An antibody Fv against a charged surface of a bacterial acyltransferase

A protein surface made largely of loops and rich in charged side chains is already well served by water, and a binder must compensate each polar group that it buries. The site on this bacterial acyltransferase posed that problem, with several carboxylates lying among basic residues, threonines and prolines.

Target sequence: MMARLISSRLWFAQLILRLLPETRCFRFKRSLLCFAGAEVAADTRICSSASVLGSGSLEIGSDTWIGHQVLIVASASVSIGSYVDIGPRVFIGTGSHEIDSEDLRSAGKGVSSPIVIEDGAWIGAGAMIMPGVTIGTKAVVGAGALVRGDVTPRSIVVGVPAREVGTIDDKKDIL

Starting Fv: VH: QVQLVQSGAEVKKPGASVKVSCKASGYGSTLRGISWVRQAPGQGLEWMGVIKPDGSTEYAQKLQGRVTMTTDTSTSTAYMELRSLRSDDTAVYYCAREKNSSLAVWGQGTTVTVSS VL: DIQMTQSPSSLSASVGDRVTITCRASEDVKYLLSWYQQKPGKAPKLLIYAGDLLGTGVPSRFSGSGSGTDFTLTISSLQPEDFATYYCQQSYKLSTFGQGTKLEIK

In silico complex, binder last:
């Protein structure tokens, strides 16, 4: 039996979340999201302004930071590892549409693909993680990057669309 | 936390097919790729392939054309089917859950014996 | 395919010894290498992932190092329960395992 987000509980949990101090009460916030069907491990800190949507599955490992105004759209599953740092206004979205050139709407059949963010990854402020992407262990995603393909472990990607500019092991002057 | 339970031992004749199941239990059990690894008696580990969360597959070159990996998300079960069995396919078959580009959780193994 | 070659194929050591097992890839696999321990009749168990990170519940006497083509698994102070066969695995391309290293405790 697989745990899934329950939309009525999620709505209620987030109503309460918005009443809590942005960077406090992390244990209670974890309990609220677990009540809604997420699995959130110990020591993970979630800012009150972060939002979770969708009816898929959400798993977050231990000692992970979910920053201000992060939006997680778990239409399919989202699996976030341990020791992950997710900066403000990061978008993590599993849902999209096929492009339809024949009917009334360009946004055709709804599709969704899982997102995986592996242990130790760092996602810069305002980055967008598109459906089906895996962010590898200790990878770094630059602020504002549009990630539409997998990011290999320990690599650094930047830009729109994101491209690799190096690795964490040999980029001391990347900043 | 995640446990993988595989189907029971099978005895097959050459030329037959075998389909081994791998049921995941625990939260997030279908959120990661499932790899299949086999081990012939007294031999090392041989990677067979992986089925990823988006349903895409990658197979070892040696097994291309003979293996199919699928999942049933409603039951949290992965399947590996190996066709046109030969005696050298006799092995223990493992499923394993991917995390961090590695095989973090392993099933108990399924013995498949191919004999005439 | 990327071939993974382990050295040595087998070794014997005493409790308390420092043991080193190496794994060489035929191509650059970056940090996408993991190490596994397998005891007779059991499924393998993850020891090291991403070249040097400890798996869950793995004792700190185990460590990994290396990148690219040359990787090392080290057991800093061998214990009786470390009798096993050890495998490396690359996952940079179509995954492959090393041939294994059998460690016997004297």
């Amino acid at each position: 039996m697989m745990a899934r987000l329950i939309s009525s509980r999620l709505w209620f949990a987030q109503l309460i979340l918005r009443l809590l101090p942005e960077t406090r009460c992390f244990r209670f916030k974890r309990s609220l999201l677990c009540f809604a069907g997420a699995e959130v491990a110990a020591d993970t800190r979630i800012c009150s302004s972060a939002s979770v949507l969708g009816s898929g599955s959400l798993e977050i490992g231990s000692d992970t930071w979910i920053g201000h105004q992060v939006l997680i759209v778990a239409s399919a599953s989202v699996s976030i590892g341990s020791y992950v740092d997710i900066g403000p206004r990061v978008f993590i979205g599993t849902g999209s549409h096929e492009i339809d050139s024949e009917d009334l709407r360009s946004a055709g059949k709804g599709v969704s693909s899982p997102i995986v963010i592996e242990d130790g990854a760092w996602i810069g402020a305002g980055a967008m993680i598109m459906p089906g992407v895996t962010i590898g262990t200790k990878a770094v995603v630059g602020a504002g990057a549009l990630v539409r393909g997998d990011v290999t472990p320990r690599s650094i990607v930047v830009g729109v669309p994101a491209r690799e500019v190096g690795t964490i092991d040999d980029k001391k002057d990347i900043l | 936390q995640v446990q993988l339970v595989q189907s029971g031992a099978e005895v097959k004749k050459p030329g037959a097919s075998v389909k081994v199941s791998c049921k995941a239990s625990g939260y997030g059990s279908t959120l990661r790729g499932i790899s299949w690894v086999r081990q012939a008696p007294g031999q090392g580990l041989e990677w067979m392939g992986v089925i990823k969360p988006d349903g895409s597959t990658e197979y070892a070159q040696k097994l291309q054309g003979r293996v199919t990996m699928t999942t049933d998300t409603s039951t949290s079960t992965a399947y590996m089917e190996l066709r046109s069995l030969r005696s050298d396919d006799t092995a223990v078959y493992y499923c394993a859950r991917e995390k961090n580009s590695s095989l973090a959780v392993w099933g108990q193994g399924t013995t498949v014996t191919v004999s005439s | 395919d990327i071939q993974m070659t382990q050295s040595p194929s087998s070794l014997s050591a005493s409790v308390g010894d420092r043991v080193t097992i190496t794994c060489r890839a035929s191509e650059d696999v970056k940090y996408l290498l993991s190490w596994y321990q397998q005891k007779p009749g059991k499924a393998p168990k993850l020891l090291i992932y991403a070249g040097d990170l400890l798996g869950t519940g793995v004792p700190s006497r185990f460590s990994g190092s290396g990148s690219g083509t040359d990787f090392t698994l080290t057991i800093s102070s061998l214990q009786p329960e470390d009798f096993a066969t050890y495998y490396c695995q690359q996952s940079y391309k179509l995954s492959t395992f090393g041939q294994g290293t059998k460690l016997e405790i004297k």

All structures and outcomes were computed, with binding judged from predicted interface quality and never measured. Numbering is sequential along each chain rather than by an antibody scheme. Binder residues are marked VH or VL, and unmarked residues belong to the target. The starting Fv served as the first lead.

The first variant was VH Y27T + VL Y49K. VH Tyr27, in CDR-H1, had rested against Ala3, Glu39, Leu58 and Glu59 and hydrogen-bonded to the Leu58 backbone, while the framework residue VL Tyr49 had hydrogen-bonded to Asp119. Carrying both substitutions, the binder was predicted to bind worse than the current lead. It could not be placed reliably on the target, and neither substitution could be blamed alone.

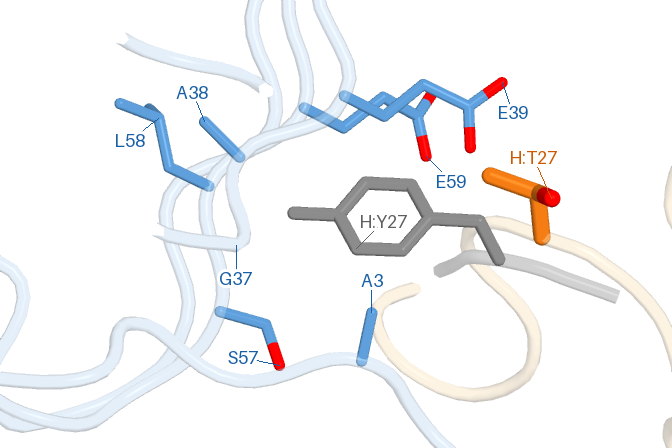
VH Y27T laid onto the earlier pose near Ala3, Glu39, Leu58 and Glu59, with the old side chain gray, the new one orange and target residues blue. Throughout, dashed lines are the polar contacts of just the one model drawn; the description keeps to bonds found in a majority of the models.

VL Y31E replaced a CDR-L1 tyrosine that lay against Arg154 and Asp169 and hydrogen-bonded to the latter. The variant was dropped, as its computed binding was weaker. No dependable pose emerged, but glutamate plausibly gave up a useful ring while bringing a like charge close to Asp169.

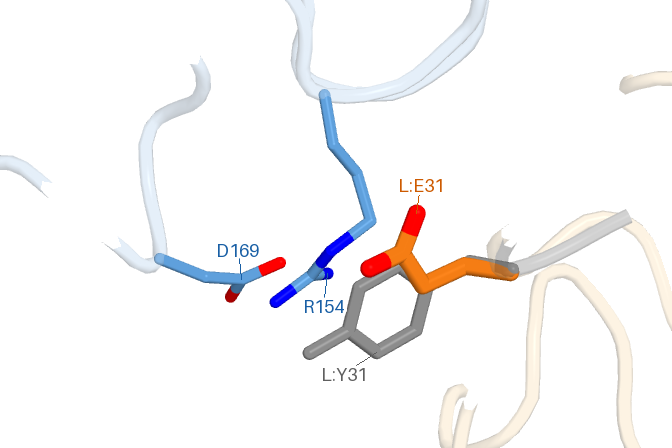
VL Y31E beside Arg154 and Asp169.

VL L32Y changed the neighbouring residue, a leucine in contact with Pro153. Predicted binding rose sharply, and the variant became the current lead. The tyrosine covered both Thr152 and Pro153, and elsewhere VH Arg32 gained a salt bridge to Glu59. Aromatic faces stack well on proline rings, so broader coverage of this loop probably explained the gain.

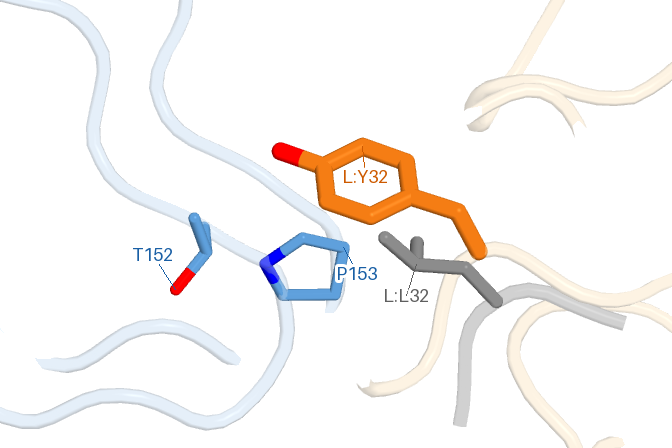
VL L32Y beside Thr152 and Pro153.

In VH R32V + VH D54L, the original CDR-H1 arginine had formed salt bridges with Glu59 and Glu118 and a hydrogen bond with Ser79, and the CDR-H2 aspartate had leaned on Pro114. With this pair, the binder was expected to bind far worse than the current lead. Leucine still met Pro114, but valine found no lasting partner, and packing at Ser57, Thr137 and Thr152 was lost elsewhere. Removing a cation from between two carboxylates seemed the likelier cause, although the pair did not isolate it.

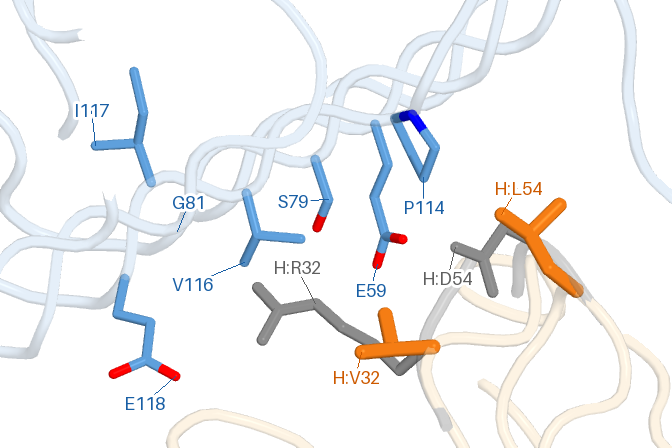
VH R32V + VH D54L with Glu59, Ser79, Pro114 and Glu118.

VH Y27R + VL Y32F altered two tyrosines, the first now lying against Ala3, Ala38 and Glu39 and the second against Thr152 and Pro153. This variant was discarded, with much poorer modelled binding. Without a credible pose, the effect of the new VH charge could not be separated from that of the missing VL hydroxyl.

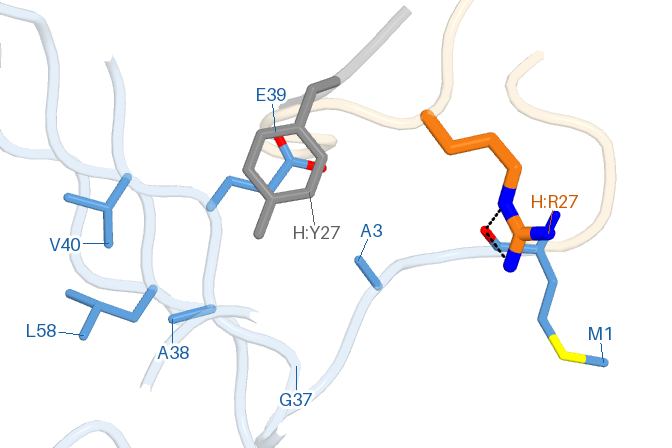
VH Y27R near Ala3, Ala38 and Glu39.

VL K30N + VL L53Q exchanged a lysine that grazed Thr152 and a CDR-L2 leucine that rested on Lys138. Predicted binding went down. The asparagine only brushed Thr152 and Pro153, and the glutamine made glancing contact with Thr137, Lys138 and Arg154. Loss of nonpolar packing along the Lys138 side chain may have contributed, though neither substitution was tested alone.

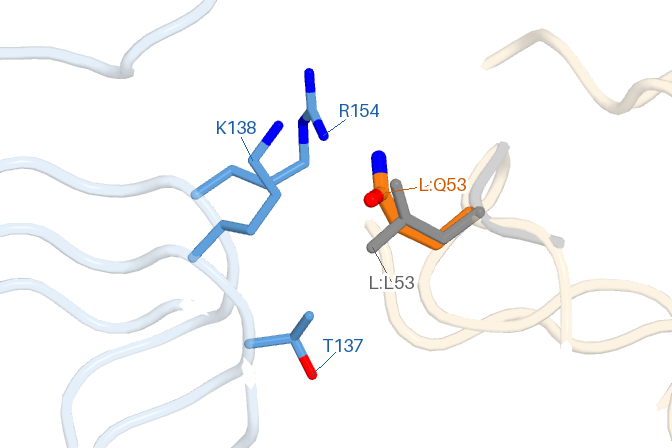
VL L53Q among Thr137, Lys138 and Arg154.

VH K99Y replaced a CDR-H3 lysine that formed a salt bridge with Asp119. Carrying tyrosine there, the binder was predicted to bind less well than the current lead. The new side chain touched Asp119 and hydrogen-bonded to it, while VH Leu31 left Ser57 and VH Arg32 lost its bridge to Glu59. A neutral donor was apparently an incomplete substitute for a complementary charge.

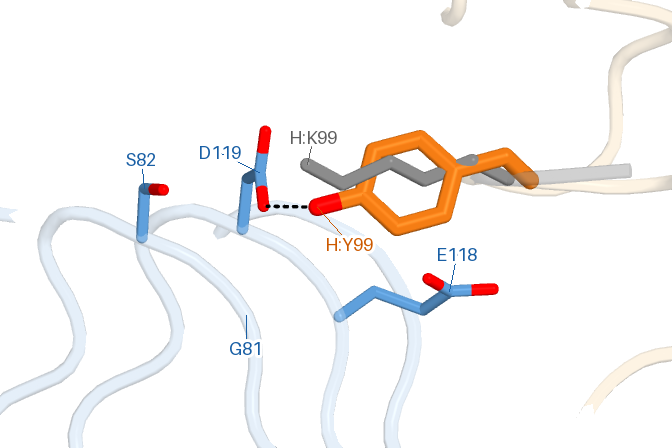
VH K99Y beside Glu118 and Asp119.

VL A50F enlarged a CDR-L2 alanine that sat against Thr137. The variant was rejected, its computed binding being far weaker. No trustworthy pose was found; a space that suited a methyl group probably could not hold a phenyl ring as well.

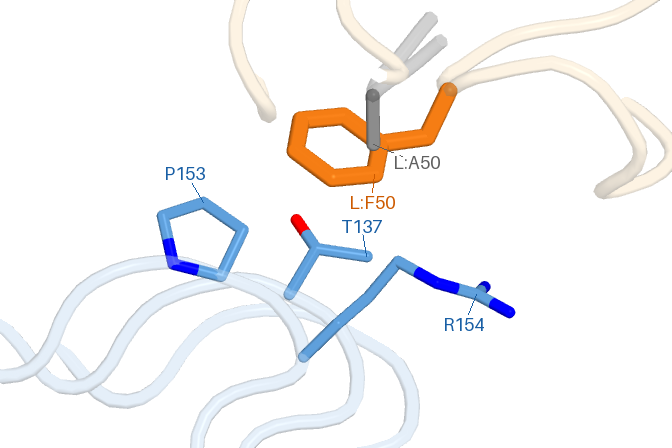
VL A50F near Thr137, Pro153 and Arg154.

VH Y27N put a small amide in place of the ring that contacted Ala3, Ala38 and Glu39. Predicted binding stayed about where it was, and the current lead was retained. Asparagine scarcely reached Glu39, VH Pro53 gained contact with Pro114, and the bridge from VH Arg32 to Glu59 disappeared. The ring thus appeared dispensable, which suggested that the earlier losses involving this position arose from the particular replacements or from their VL partners.

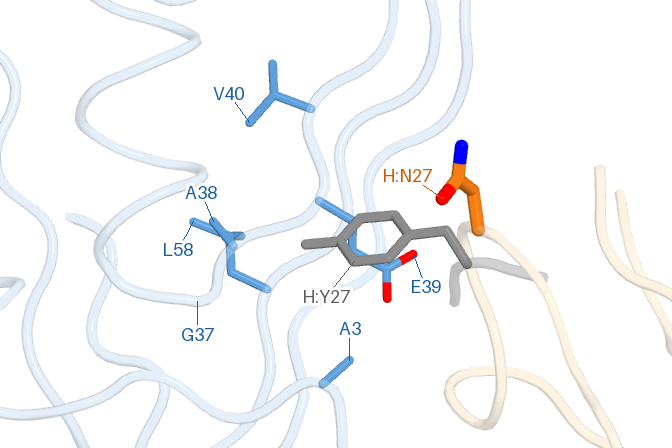
VH Y27N near Ala3, Ala38 and Glu39.

VH R32K kept the positive charge of the arginine that engaged Glu59, Glu118 and Ser79. With lysine, the binder was expected to bind far worse than the current lead. Its placement on the target was uncertain. Taken with the valine variant, this suggested that charge alone was insufficient, and that the broad guanidinium group mattered because it could reach several acceptors at once.

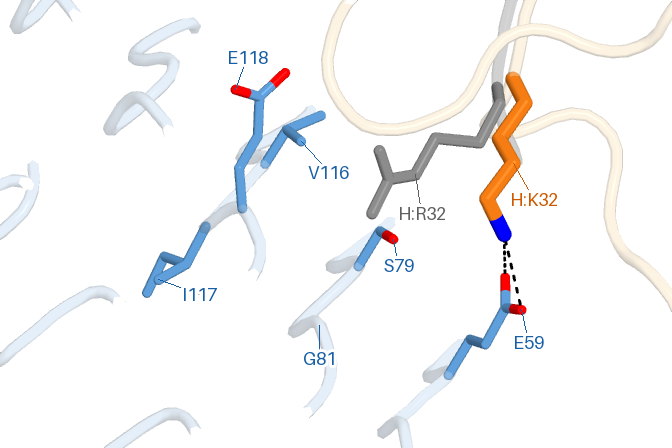
VH R32K among Glu59, Ser79 and Glu118.

VH P53L + VL A50G changed a CDR-H2 proline that skimmed Pro114 and the alanine against Thr137. The variant was kept as the current lead, with better predicted binding. Leucine settled onto Pro114, whereas glycine hardly met Thr137. VH Asn100 traded its hydrogen bond to Thr137 for packing, and VH Ser101 took over its backbone hydrogen bond to Glu118. VH Ser76 bonded to the Met1 backbone, and VH Arg32 lost its bridge to Glu118. Added bulk in one place and extra room in another may have let the Fv reseat, but the credit could not be divided.

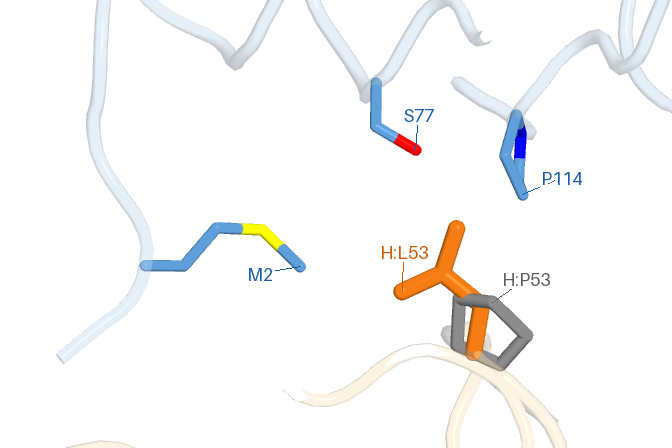
VH P53L with Met2, Ser77 and Pro114.

In VH G28T + VL Y31W + VL L94P, the CDR-H1 glycine had just reached Glu39, the tyrosine had touched Arg154 and hydrogen-bonded to Asp169, and the CDR-L3 leucine had made no consistent contact. Computed binding went up, and all three substitutions passed into the current lead. Threonine lightly touched Met2, Ala3 and Glu39, tryptophan lay on Arg154 without the Asp169 bond, and proline remained unengaged. VL Lys30 gained packing on Thr152, and VL Asp52 a salt bridge to Lys138. An indole is a good partner for arginine and may have helped, although its share was not isolated.

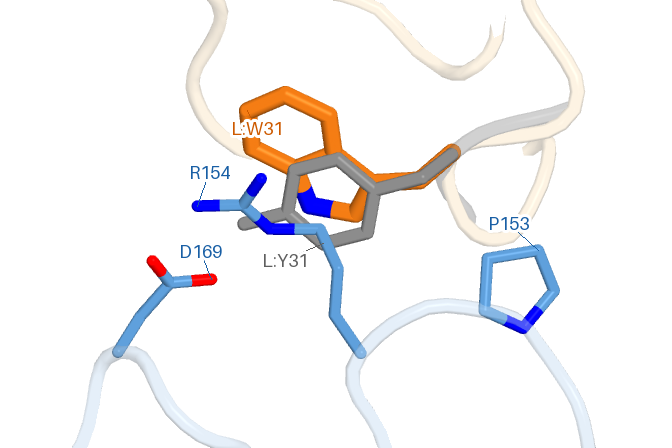
VL Y31W beside Pro153, Arg154 and Asp169.

VL Y32V + VL Y49Q replaced the tyrosine covering Thr152 and Pro153 and the tyrosine that hydrogen-bonded to Asp119 while resting on it and on Thr137. Carrying these, the binder was predicted to bind far worse than the current lead. No reliable pose remained, presumably because the smaller side chains could not reproduce one or both aromatic contacts.

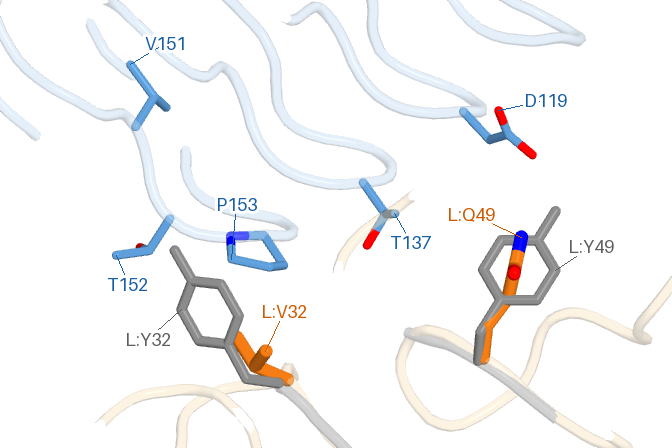
VL Y32V + VL Y49Q laid onto the earlier pose, with Asp119, Thr137, Thr152 and Pro153.

VL Y49H changed only the tyrosine at Asp119 and Thr137. The variant was dropped for a large fall in modelled binding. It gave no convincing pose. Histidine is aromatic and can donate a hydrogen bond, but it probably lacked the reach of the phenol, whose ring and distal hydroxyl were also missing from the lysine and glutamine variants.

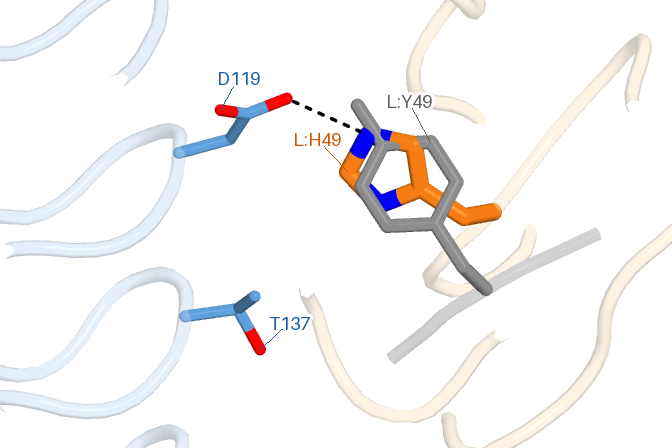
VL Y49H beside Asp119 and Thr137.

VH T28S + VH T30H altered two CDR-H1 threonines, the first in faint contact with Met2, Ala3 and Glu39 and the second with Met2. Predicted binding was essentially unchanged, so the current lead stood. Serine hydrogen-bonded to Glu39 through both backbone and side chain, and histidine lay against Met2. These added contacts brought no evident benefit, perhaps because they only repaid the cost of displacing water.

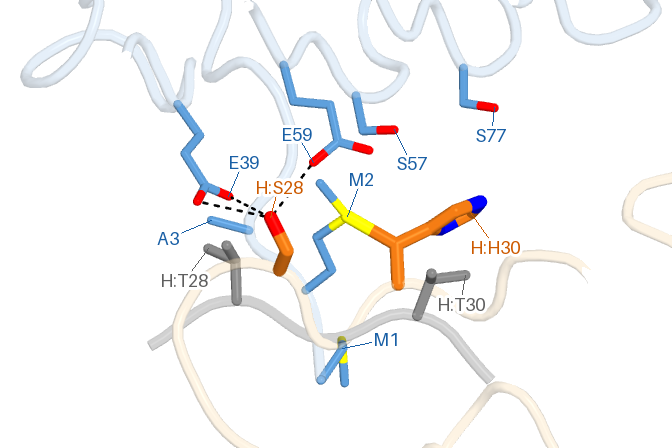
VH T28S + VH T30H near Met2, Ala3 and Glu39.

The best design overall carried VH G28T + VH P53L + VL Y31W + VL L32Y + VL A50G + VL L94P. It was predicted to bind far better than the starting Fv, with moderate confidence in the modelled interface.

Final Fv: VH: QVQLVQSGAEVKKPGASVKVSCKASGYTSTLRGISWVRQAPGQGLEWMGVIKLDGSTEYAQKLQGRVTMTTDTSTSTAYMELRSLRSDDTAVYYCAREKNSSLAVWGQGTTVTVSS VL: DIQMTQSPSSLSASVGDRVTITCRASEDVKWYLSWYQQKPGKAPKLLIYGGDLLGTGVPSRFSGSGSGTDFTLTISSLQPEDFATYYCQQSYKPSTFGQGTKLEIK

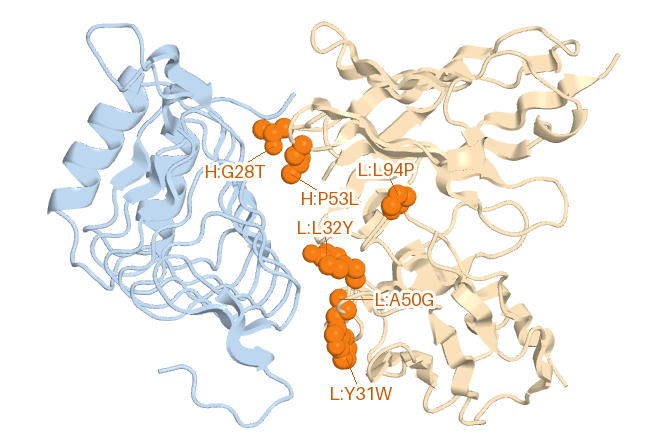
The final complex, with the target pale blue, the binder pale orange and side chains that differ from the start as orange spheres.

The predictions favored aromatic side chains along the loop from Thr152 to Arg154: tyrosine at VL 32, the only substitution to bring a gain on its own, and tryptophan or tyrosine at VL 31. Around Asp119 they favored VL Tyr49 and the charge of VH Lys99. In the final model, VH Asn100 and VH Ser101 supplied hydrogen bonds to Asp119 and Glu118, VH Arg97 paired with Glu59, and VL Asp52 paired with Lys138 and Arg154, though none of these was varied. Arginine was preferred at VH 32 when tested, even though it was not among the final model's main contacts. A small residue suited VL 50, and leucine at position 53 of each chain had support only from paired substitutions. Changes near Glu39 could add or remove contacts with little predicted effect. The choices to avoid were an acid at VL 31, bulk at VL 50, and even seemingly conservative replacements of VH Arg32 or VL Tyr49.